User: The target is YxaF, a putative HTH-type transcriptional regulator from Bacillaceae. The site is a helical surface with hydrophobic, polar and charged side chains, and the binder is a nanobody.

Target sequence: MKEKENAKDKLIKTASKLFQLQGYHGTGLNQILKESGAPKGSLYYHFPGGKEQLALESVQFTAQSIIKQINEGLNQSTDPIQAIQGFINDLAERFTKESAEEGIPIAAIALETSLSSETLRKACQTAYGSYQDIFSQKLIDAGFKVEKARELGVFLNALIEGSFLLSFTTGTNQPLQIAAEQIPTILKGS

Starting nanobody: DVQLVESGGGLVQPGGSLRLSCAASGFTFSIFTMGWFRQAPGKEREFIGSIFGLSGADWYAVSEKGRFTISRDNSKNTLYLQMNSLRPEDTAVYYCAAGRISEDFYDFDYWGQGTLVTVSS

Folding the sequences together gives this model.
């Protein structure tokens, strides 16, 4: 018999999904409580800082999951072109209009809160920095100079985020496919 | 061949400040993630925070509430922990750690010997 997930974990998982789909301001604590099944008293007990604390911990939870996915994807090949192109192609194949309920990890919180919450701005900056570092390290391991690998890490993060945005707004995975197709040109021209 | 050596610990009054240093050698400092942990007597080792080498992104345990600041100087291969508004419950051995980014975000490969911080009247 498996142990039940505790109330704090249920709140974080539910909040992570809702913030990704609806954004920070578009998601209320009552909706999080209702959809998680946790009692209202449980929320303030675990998150005395309220919605902002819950959002912070939700960003951290999401970032850990994304770091795992990127590492697993990039470890499929020692060739950085194959690894990065394959990772983006996998994202493109999993994208569907019906899966749009998952949203873009942390993008809505980042866009909404960077001018209004230093706490959430820093959390999102750290999450994006961790993604960039994984791409950069892959390139460094393949022999790229550190400075160039750092720049490409930022570029790849931006490319993937923008391609997700365009995929959601067009309802198609084509922007992600185009991003994957450009990886050889971008990395060989570096 | 990896060495992490903490320094800067000592006795400090409640409300005071202290800056810990960690001198690192035996690896390419600028590309490793560095972290600080502490262990109070009779308690488990507790994560304080970490800072990534390439991006400089930092993570803190939520409980720190902005009293502690992690920084690094890649030119000196040194990690720092600035601790402000110290309280008796901050009394612990403080450890420096180093590793590469992995799915176990708080799991580090290399550890220092620690430096004792005592906060007492």
């Amino acid at each position: 018999m498996k142990e039940k997930e505790n109330a704090k974990d249920k709140l974080i998982k539910t909040a992570s999904k809702l913030f990704q789909l609806q954004g920070y301001h578009g998601t209320g604590l009552n909706q999080i409580l209702k959809e998680s099944g946790a009692p209202k008293g449980s929320l303030y007990y675990h998150f005395p800082g309220g919605k902002e604390q819950l959002a912070l911990e939700s960003v951290q939870f999401t970032a850990q999951s994304i770091i795992k996915q990127i590492n697993e994807g990039l470890n499929q090949s020692t060739d950085p072109i194959q690894a990065i192109q394959g990772f983006i192609n996998d994202l493109a194949e999993r994208f569907t209009k019906e899966s749009a309920e998952e949203g873009i990890p942390i993008a809505a919180i980042a866009l909404e809160t960077s001018l209004s919450s230093e706490t959430l701005r820093k959390a999102c900056q750290t999450a994006y920095g961790s993604y960039q570092d994984i791409f950069s390290q892959k390139l460094i391991d393949a022999g790229f100079k550190v400075e160039k690998a750092r720049e490409l890490g930022v570029f790849l993060n931006a490319l993937i985020e923008g391609s997700f945005l365009l995929s959601f707004t067009t309802g198609t995975n084509q922007p992600l496919q185009i991003a994957a197709e450009q990886i050889p040109t971008i990395l060989k021209g570096s | 061949d990896v060495q992490l050596v903490e320094s800067g610990g000592g006795l400090v009054q409640p409300g005071g400040s202290l800056r810990l240093s960690c001198a690192a050698s035996g690896f390419t400092f600028s590309i490793f993630t560095m972290g600080w942990f502490r262990q109070a007597p009779g308690k488990e080792r507790e994560f304080i925070g970490s800072i990534f080498g390439l991006s400089g992104a930092d993570w803190y345990a939520v409980s720190e509430k902005g009293r502690f600041t992690i920084s690094r100087d890649n030119s000196k291969n040194t990690l720092y922990l600035q601790m402000n508004s110290l309280r008796p419950e901050d009394t612990a051995v403080y450890y420096c750690a180093a590793g590469r980014i992995s799915e176990d975000f708080y799991d580090f490969d290399y550890w220092g010997q620690g430096t004792l911080v005592t906060v007492s009247s």

How should I read the comparisons?

Reply: All structures and binding outcomes here are computed, with no experimental support. Each mutant makes one change to the incumbent, the best design so far. Numbering is sequential along each chain and follows no antibody scheme.

User: What consequence does changing the binder's Ser102 to Lys have for binding?

Reply: Binding is predicted to become stronger, so Lys102 enters the incumbent. Both side chains at this CDR3 position only graze the target's Ile67 and Asn71, so direct contacts do not explain the gain. A positive charge may suit a surface that carries acidic residues such as target Glu72.

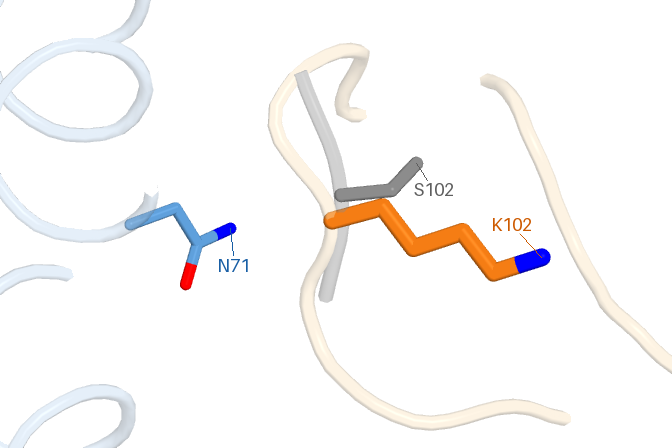
Ser102 to Lys beside target Asn71, with the old side chain gray, the new one orange and the target's residues blue. Throughout, dashed lines are the polar contacts of just the one model drawn; the text counts only contacts that most of the models share.

User: Would the Lys102 to Thr mutant be preferred over the incumbent?

Reply: No, the incumbent is predicted to bind better. Threonine's backbone makes a hydrogen bond to target Asn71, which lysine only brushes, but binder Ser55 loses its bond to the backbone of target Gly129. That loss, or the missing positive charge, may outweigh the new bond.

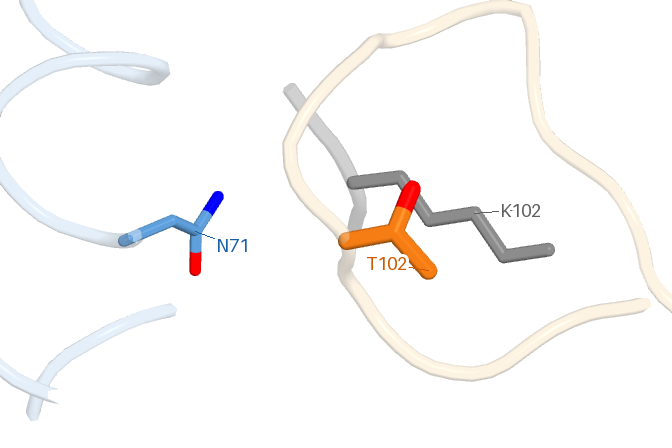
Lys102 to Thr, shown with target Asn71.

User: How does Arg100 to Tyr affect the thermodynamic favourability of binding?

Reply: It is predicted to go down sharply. Arg100, in CDR3, forms a salt bridge with target Asp141, which neutral tyrosine cannot do. The mutant cannot be placed reliably on the target, so blaming the lost charge pair remains an inference.

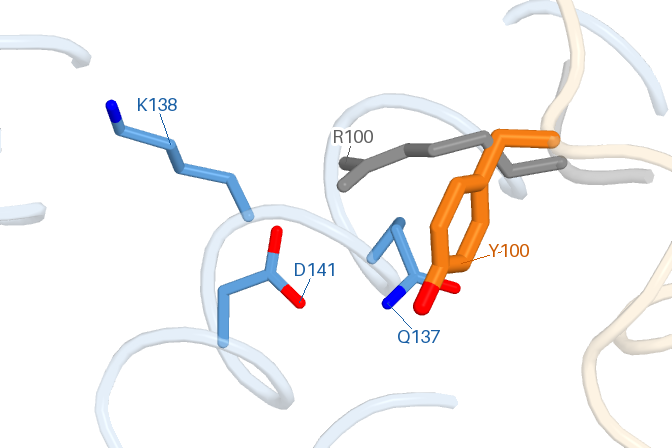
Arg100 to Tyr, with target Gln137, Lys138 and Asp141.

User: What is the expected outcome of Lys102 to Asp?

Reply: Binding is likely much impaired relative to the incumbent. Aspartate makes the same glancing contacts with target Ile67 and Asn71, while the backbone of binder Leu54 loses a hydrogen bond to target Arg150. Charge plausibly explains the series: positive lysine does best, neutral serine and threonine trail it, and negative aspartate falls far behind.

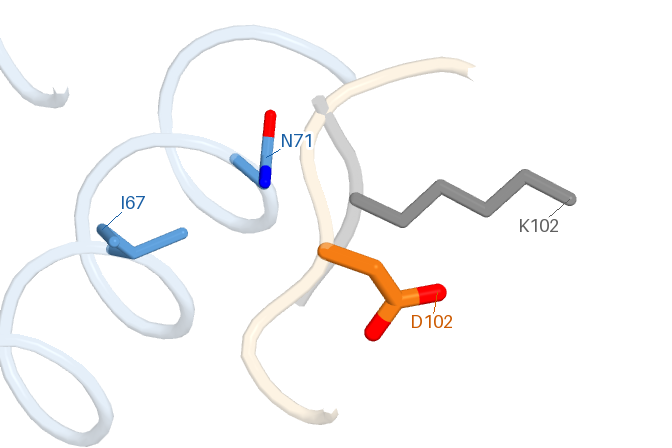
Lys102 to Asp beside target Ile67 and Asn71.

User: What does Glu103 to Asp do to affinity?

Reply: It raises predicted affinity, and Asp103 is carried forward. In CDR3, glutamate rests against target Lys68 and Asn71 but lies close to the similarly charged target Glu72. Aspartate keeps the Lys68 contact and hydrogen-bonds to Asn71, while binder Phe52 gains contact with target Thr126. The shorter side chain probably fits better and eases repulsion.

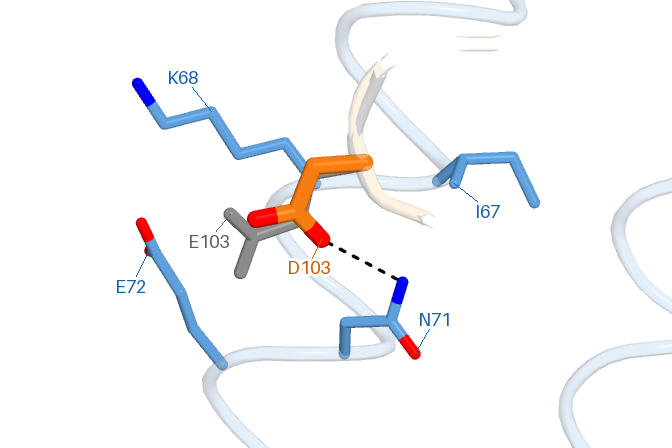
Glu103 to Asp among target Ile67, Lys68, Asn71 and Glu72.

User: What happens to binding with Ser55 to Arg?

Reply: It becomes far weaker in the prediction. Ser55, in CDR2, sits against target Gly129, hydrogen-bonds to that residue's backbone, and bonds to target Asp133 through both its side chain and its backbone. No dependable bound structure emerges for arginine, which is probably too large for such a close approach.

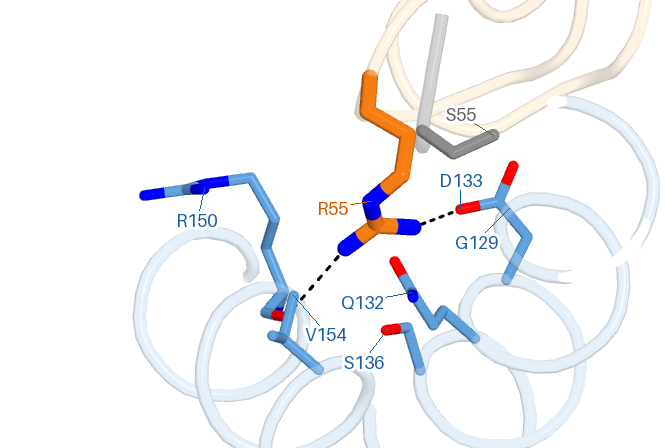
Ser55 to Arg, with target residues including Gly129, Asp133 and Arg150.

User: Would Ile101 to Asn be preferred for engaging the target?

Reply: No, the incumbent is expected to bind better. Ile101, in CDR3, lies against target Ser130, Asp133 and Ile134, with a backbone hydrogen bond to target Gln137. Asparagine only skims this area, although binder Asp103 gains a backbone bond to target Gln64. A polar amide seems a poor substitute for isoleucine's hydrophobic packing.

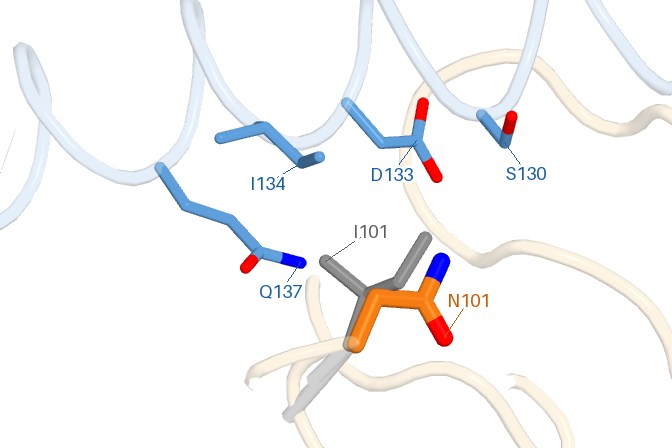
Ile101 to Asn beside target Ser130, Asp133, Ile134 and Gln137.

User: How is the favourability of binding affected by Asp103 to Tyr?

Reply: The computed favourability goes down. Tyrosine leans on target Asn71 and Glu72, giving up aspartate's hydrogen bond to Asn71 and its contact with target Lys68. Ring packing apparently does not repay those losses on this polar patch.

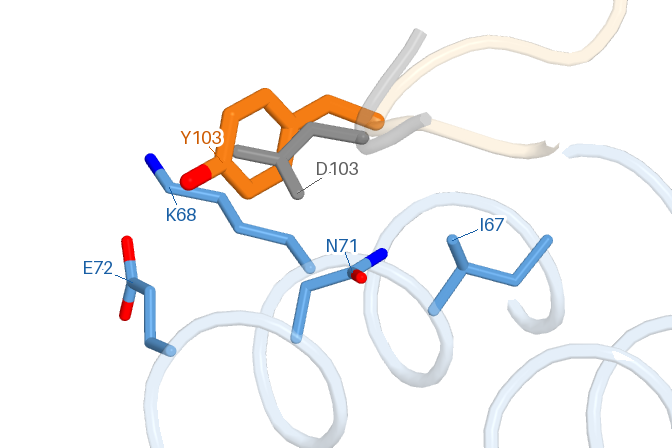
Asp103 to Tyr, with target Ile67, Lys68, Asn71 and Glu72.

User: Give the expected outcome of Ala57 to Ser.

Reply: Binding is likely impaired. Either residue at this CDR2 position touches target Thr126, so the contacts offer no explanation. The added hydroxyl may give up water without finding a new partner.

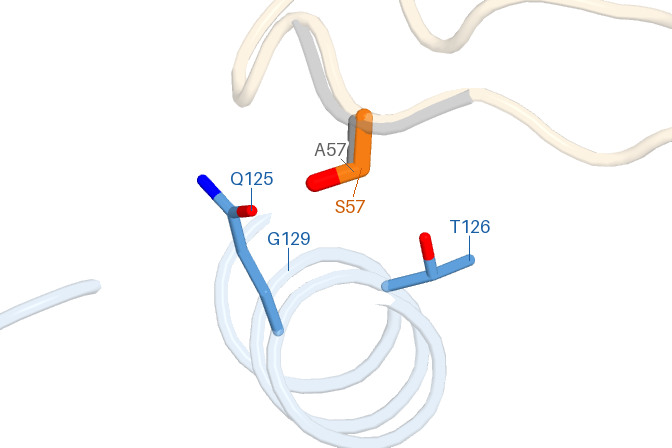
Ala57 to Ser near target Gln125, Thr126 and Gly129.

User: What does Asp103 to Met do to affinity?

Reply: It reduces predicted affinity. Methionine hardly reaches target Lys68 and Asn71, and the hydrogen bond to Asn71 disappears. Contacts shift around the binder's aromatic residues, and binder Arg100 loses a hydrogen bond to target Gln137. Together with glutamate and tyrosine, this suggests that a short polar side chain fits best.

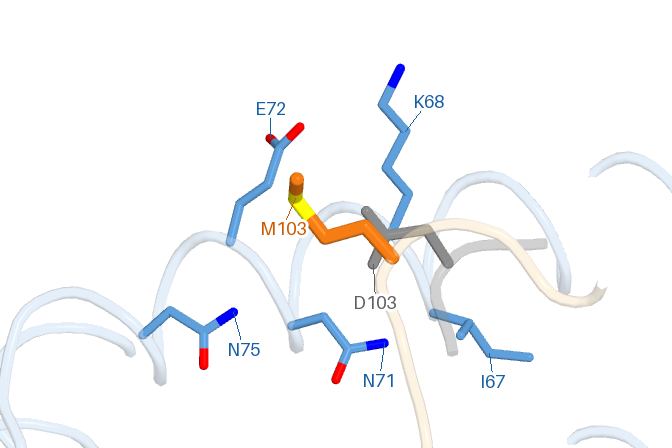
Asp103 to Met among target Ile67, Lys68, Asn71, Glu72 and Asn75.

User: What consequence does Phe52 to Val have?

Reply: Modelled binding becomes much weaker. The CDR2 ring covers target Thr126, Gly129 and Ser130, whereas valine meets only target Asp133. Binder Gly53 gains a backbone bond to Asp133, but binder Leu54 loses its packing against target Asp133, Ser136 and Ile140. The ring may both cover the helix and position the loop.

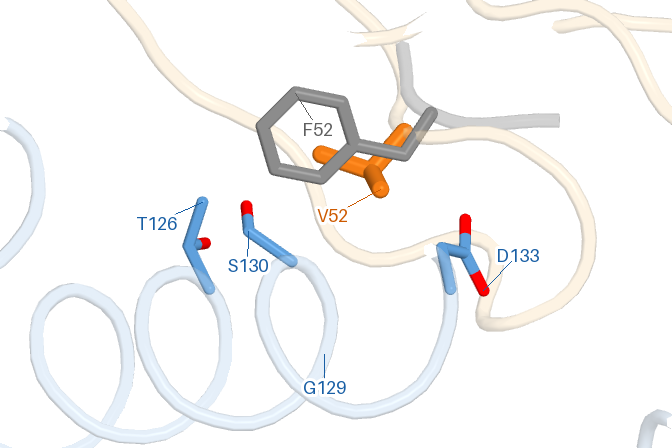
Phe52 to Val, with target Thr126, Gly129, Ser130 and Asp133.

User: Is the Trp59 to Lys mutant preferable to the incumbent?

Reply: No, the incumbent is predicted to bind far better. Trp59, in CDR2, spans target Gln60 and Thr126. Lysine retains only Thr126, although binder Phe52 picks up target Asp133. A thin, flexible chain probably cannot bridge these two parts of the target as the broad indole ring does.

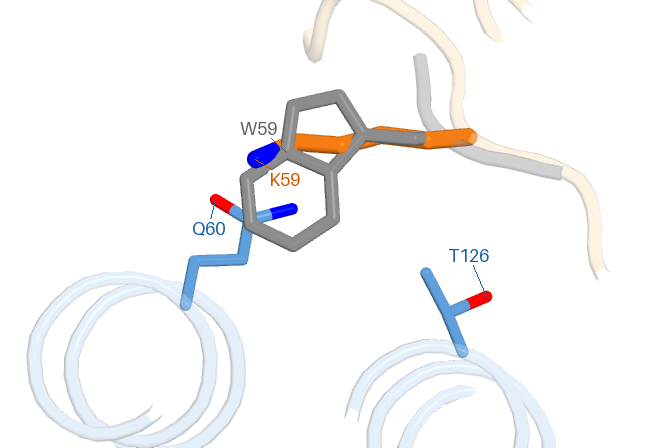
Trp59 to Lys beside target Gln60 and Thr126.

User: How does Phe52 to Trp affect the favourability of binding?

Reply: It is predicted to go up greatly, and Trp52 joins Lys102 and Asp103 in the incumbent. On the target, tryptophan keeps Ser130 and trades Thr126 and Gly129 for Ile67 and Asp133. Binder Ala57 now meets target Gly129, binder Asp58 gains a hydrogen bond to target Thr126, and binder Trp59 reaches target Ala63.

The larger ring seems to seat CDR2 more fully. That apparently outweighs the costs in CDR3, where Asp103 loses its bond to target Asn71 and Phe105 loses contact with target Ala63 and Ser130.

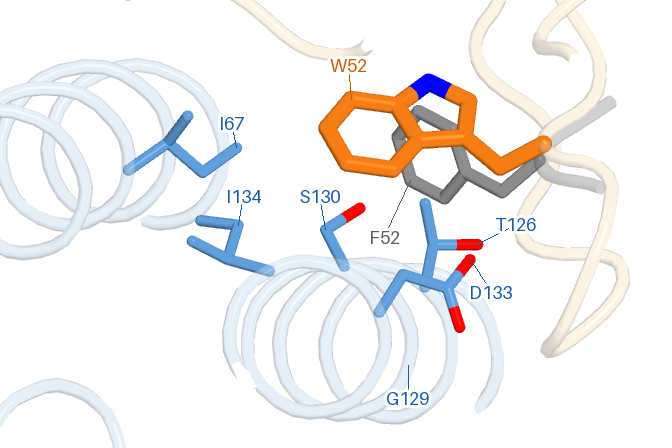
Phe52 to Trp, with target residues including Ile67, Thr126, Ser130 and Asp133.

User: What outcome is expected from Leu54 to Asn?

Reply: Binding is likely impaired. Leu54, in CDR2, nestles against target Asp133, Ser136 and Ile140, which asparagine only brushes. Meanwhile, the hydrogen bond to target Asn71 passes from the backbone of binder Lys102 to binder Asp103. The patch around Ile140 probably favors a nonpolar partner.

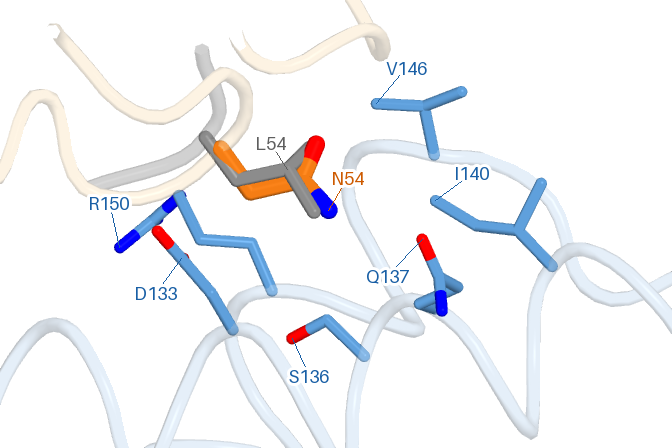
Leu54 to Asn, with target residues including Asp133, Ser136 and Ile140.

User: What does Phe105 to His do to affinity?

Reply: It lowers predicted affinity. Phe105, in CDR3, contacts target Gln64 and Ile67, while histidine keeps only Gln64. The smaller, more polar ring seems less able to cover the hydrophobic isoleucine.

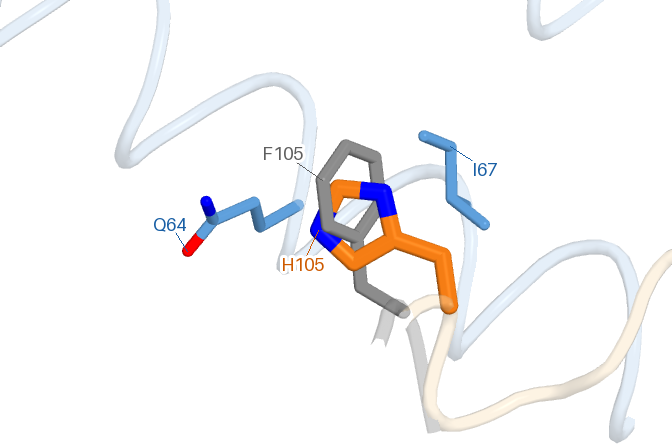
Phe105 to His beside target Gln64 and Ile67.

User: What follows for binding from Ile101 to Trp?

Reply: Binding is predicted to become far weaker. Tryptophan keeps target Ile134 and reaches target Ile67 and Asn71, but gives up packing against target Asp133 and Gln137. Its backbone bond to Gln137 also goes, although binder Ile31 in CDR1 gains one. Since asparagine also falls short, this position probably needs moderate size as well as hydrophobicity.

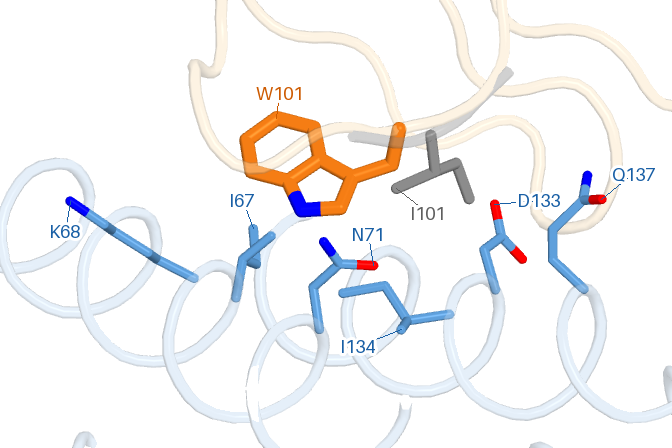
Ile101 to Trp, with target residues including Ile67, Asn71, Ile134 and Gln137.

User: Would Trp52 to Gln be preferred over the incumbent?

Reply: No, the incumbent is expected to bind far better. Glutamine touches target Gly129 and hydrogen-bonds to target Ser130, but loses target Ile67 and Asp133. Binder Ser55 loses hydrogen bonds to Gly129 and Asp133, and gains elsewhere, including a salt bridge from binder Asp58 to target Lys122, do not compensate. As with valine, removing the ring appears to unsettle neighbouring contacts.

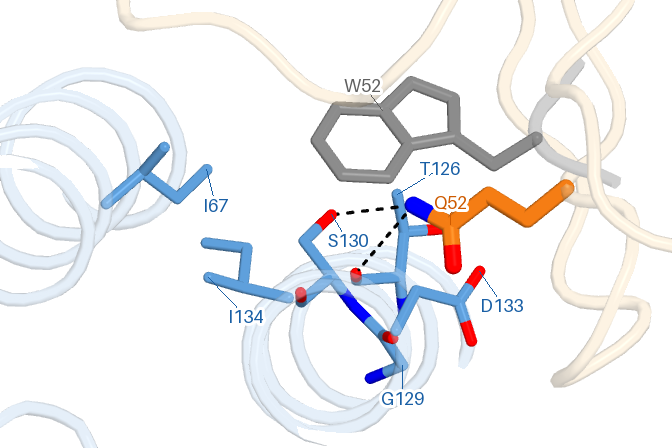
Trp52 to Gln, with target residues including Ile67, Gly129, Ser130 and Asp133.

User: Which design comes out best overall?

Reply: The one combining Ser102 to Lys, Glu103 to Asp and Phe52 to Trp. It is predicted to bind far better than the start, and its interface is modelled with confidence.

Final nanobody: DVQLVESGGGLVQPGGSLRLSCAASGFTFSIFTMGWFRQAPGKEREFIGSIWGLSGADWYAVSEKGRFTISRDNSKNTLYLQMNSLRPEDTAVYYCAAGRIKDDFYDFDYWGQGTLVTVSS

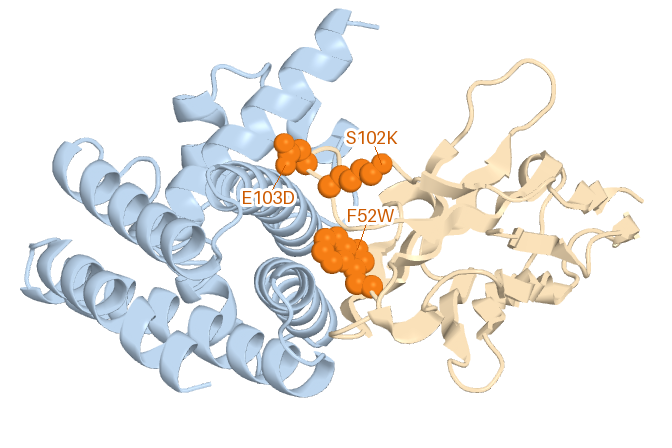
The whole final complex, with the target pale blue, the binder pale orange and the side chains that differ from the start as orange spheres.

User: What does this target want from a binder?

Reply: The predictions favor broad aromatic rings at binder positions 52, 59 and 105, where Trp, Trp and Phe all contact target Ile67 in the final design. They also favor medium-sized hydrophobic residues, with binder Leu54 against target Ile140 and binder Ile101 against target Ile134. Where CDR2 approaches the helix closely, small residues do best: Ala57, and Ser55 with its hydrogen bonds to target Gly129 and Asp133.

In CDR3, they favor Arg100 paired with target Asp141, a positive residue at 102 and a short aspartate at 103. The reasons for the last two are less certain, since Lys102 bonds only through its backbone and Asp103 ends up near target Glu72 without its earlier hydrogen bond.

The changes to avoid, by these predictions, are shrinking the rings, making the hydrophobic positions polar, adding bulk at 55, 101 or 103, and removing the positive charge at 100 or 102.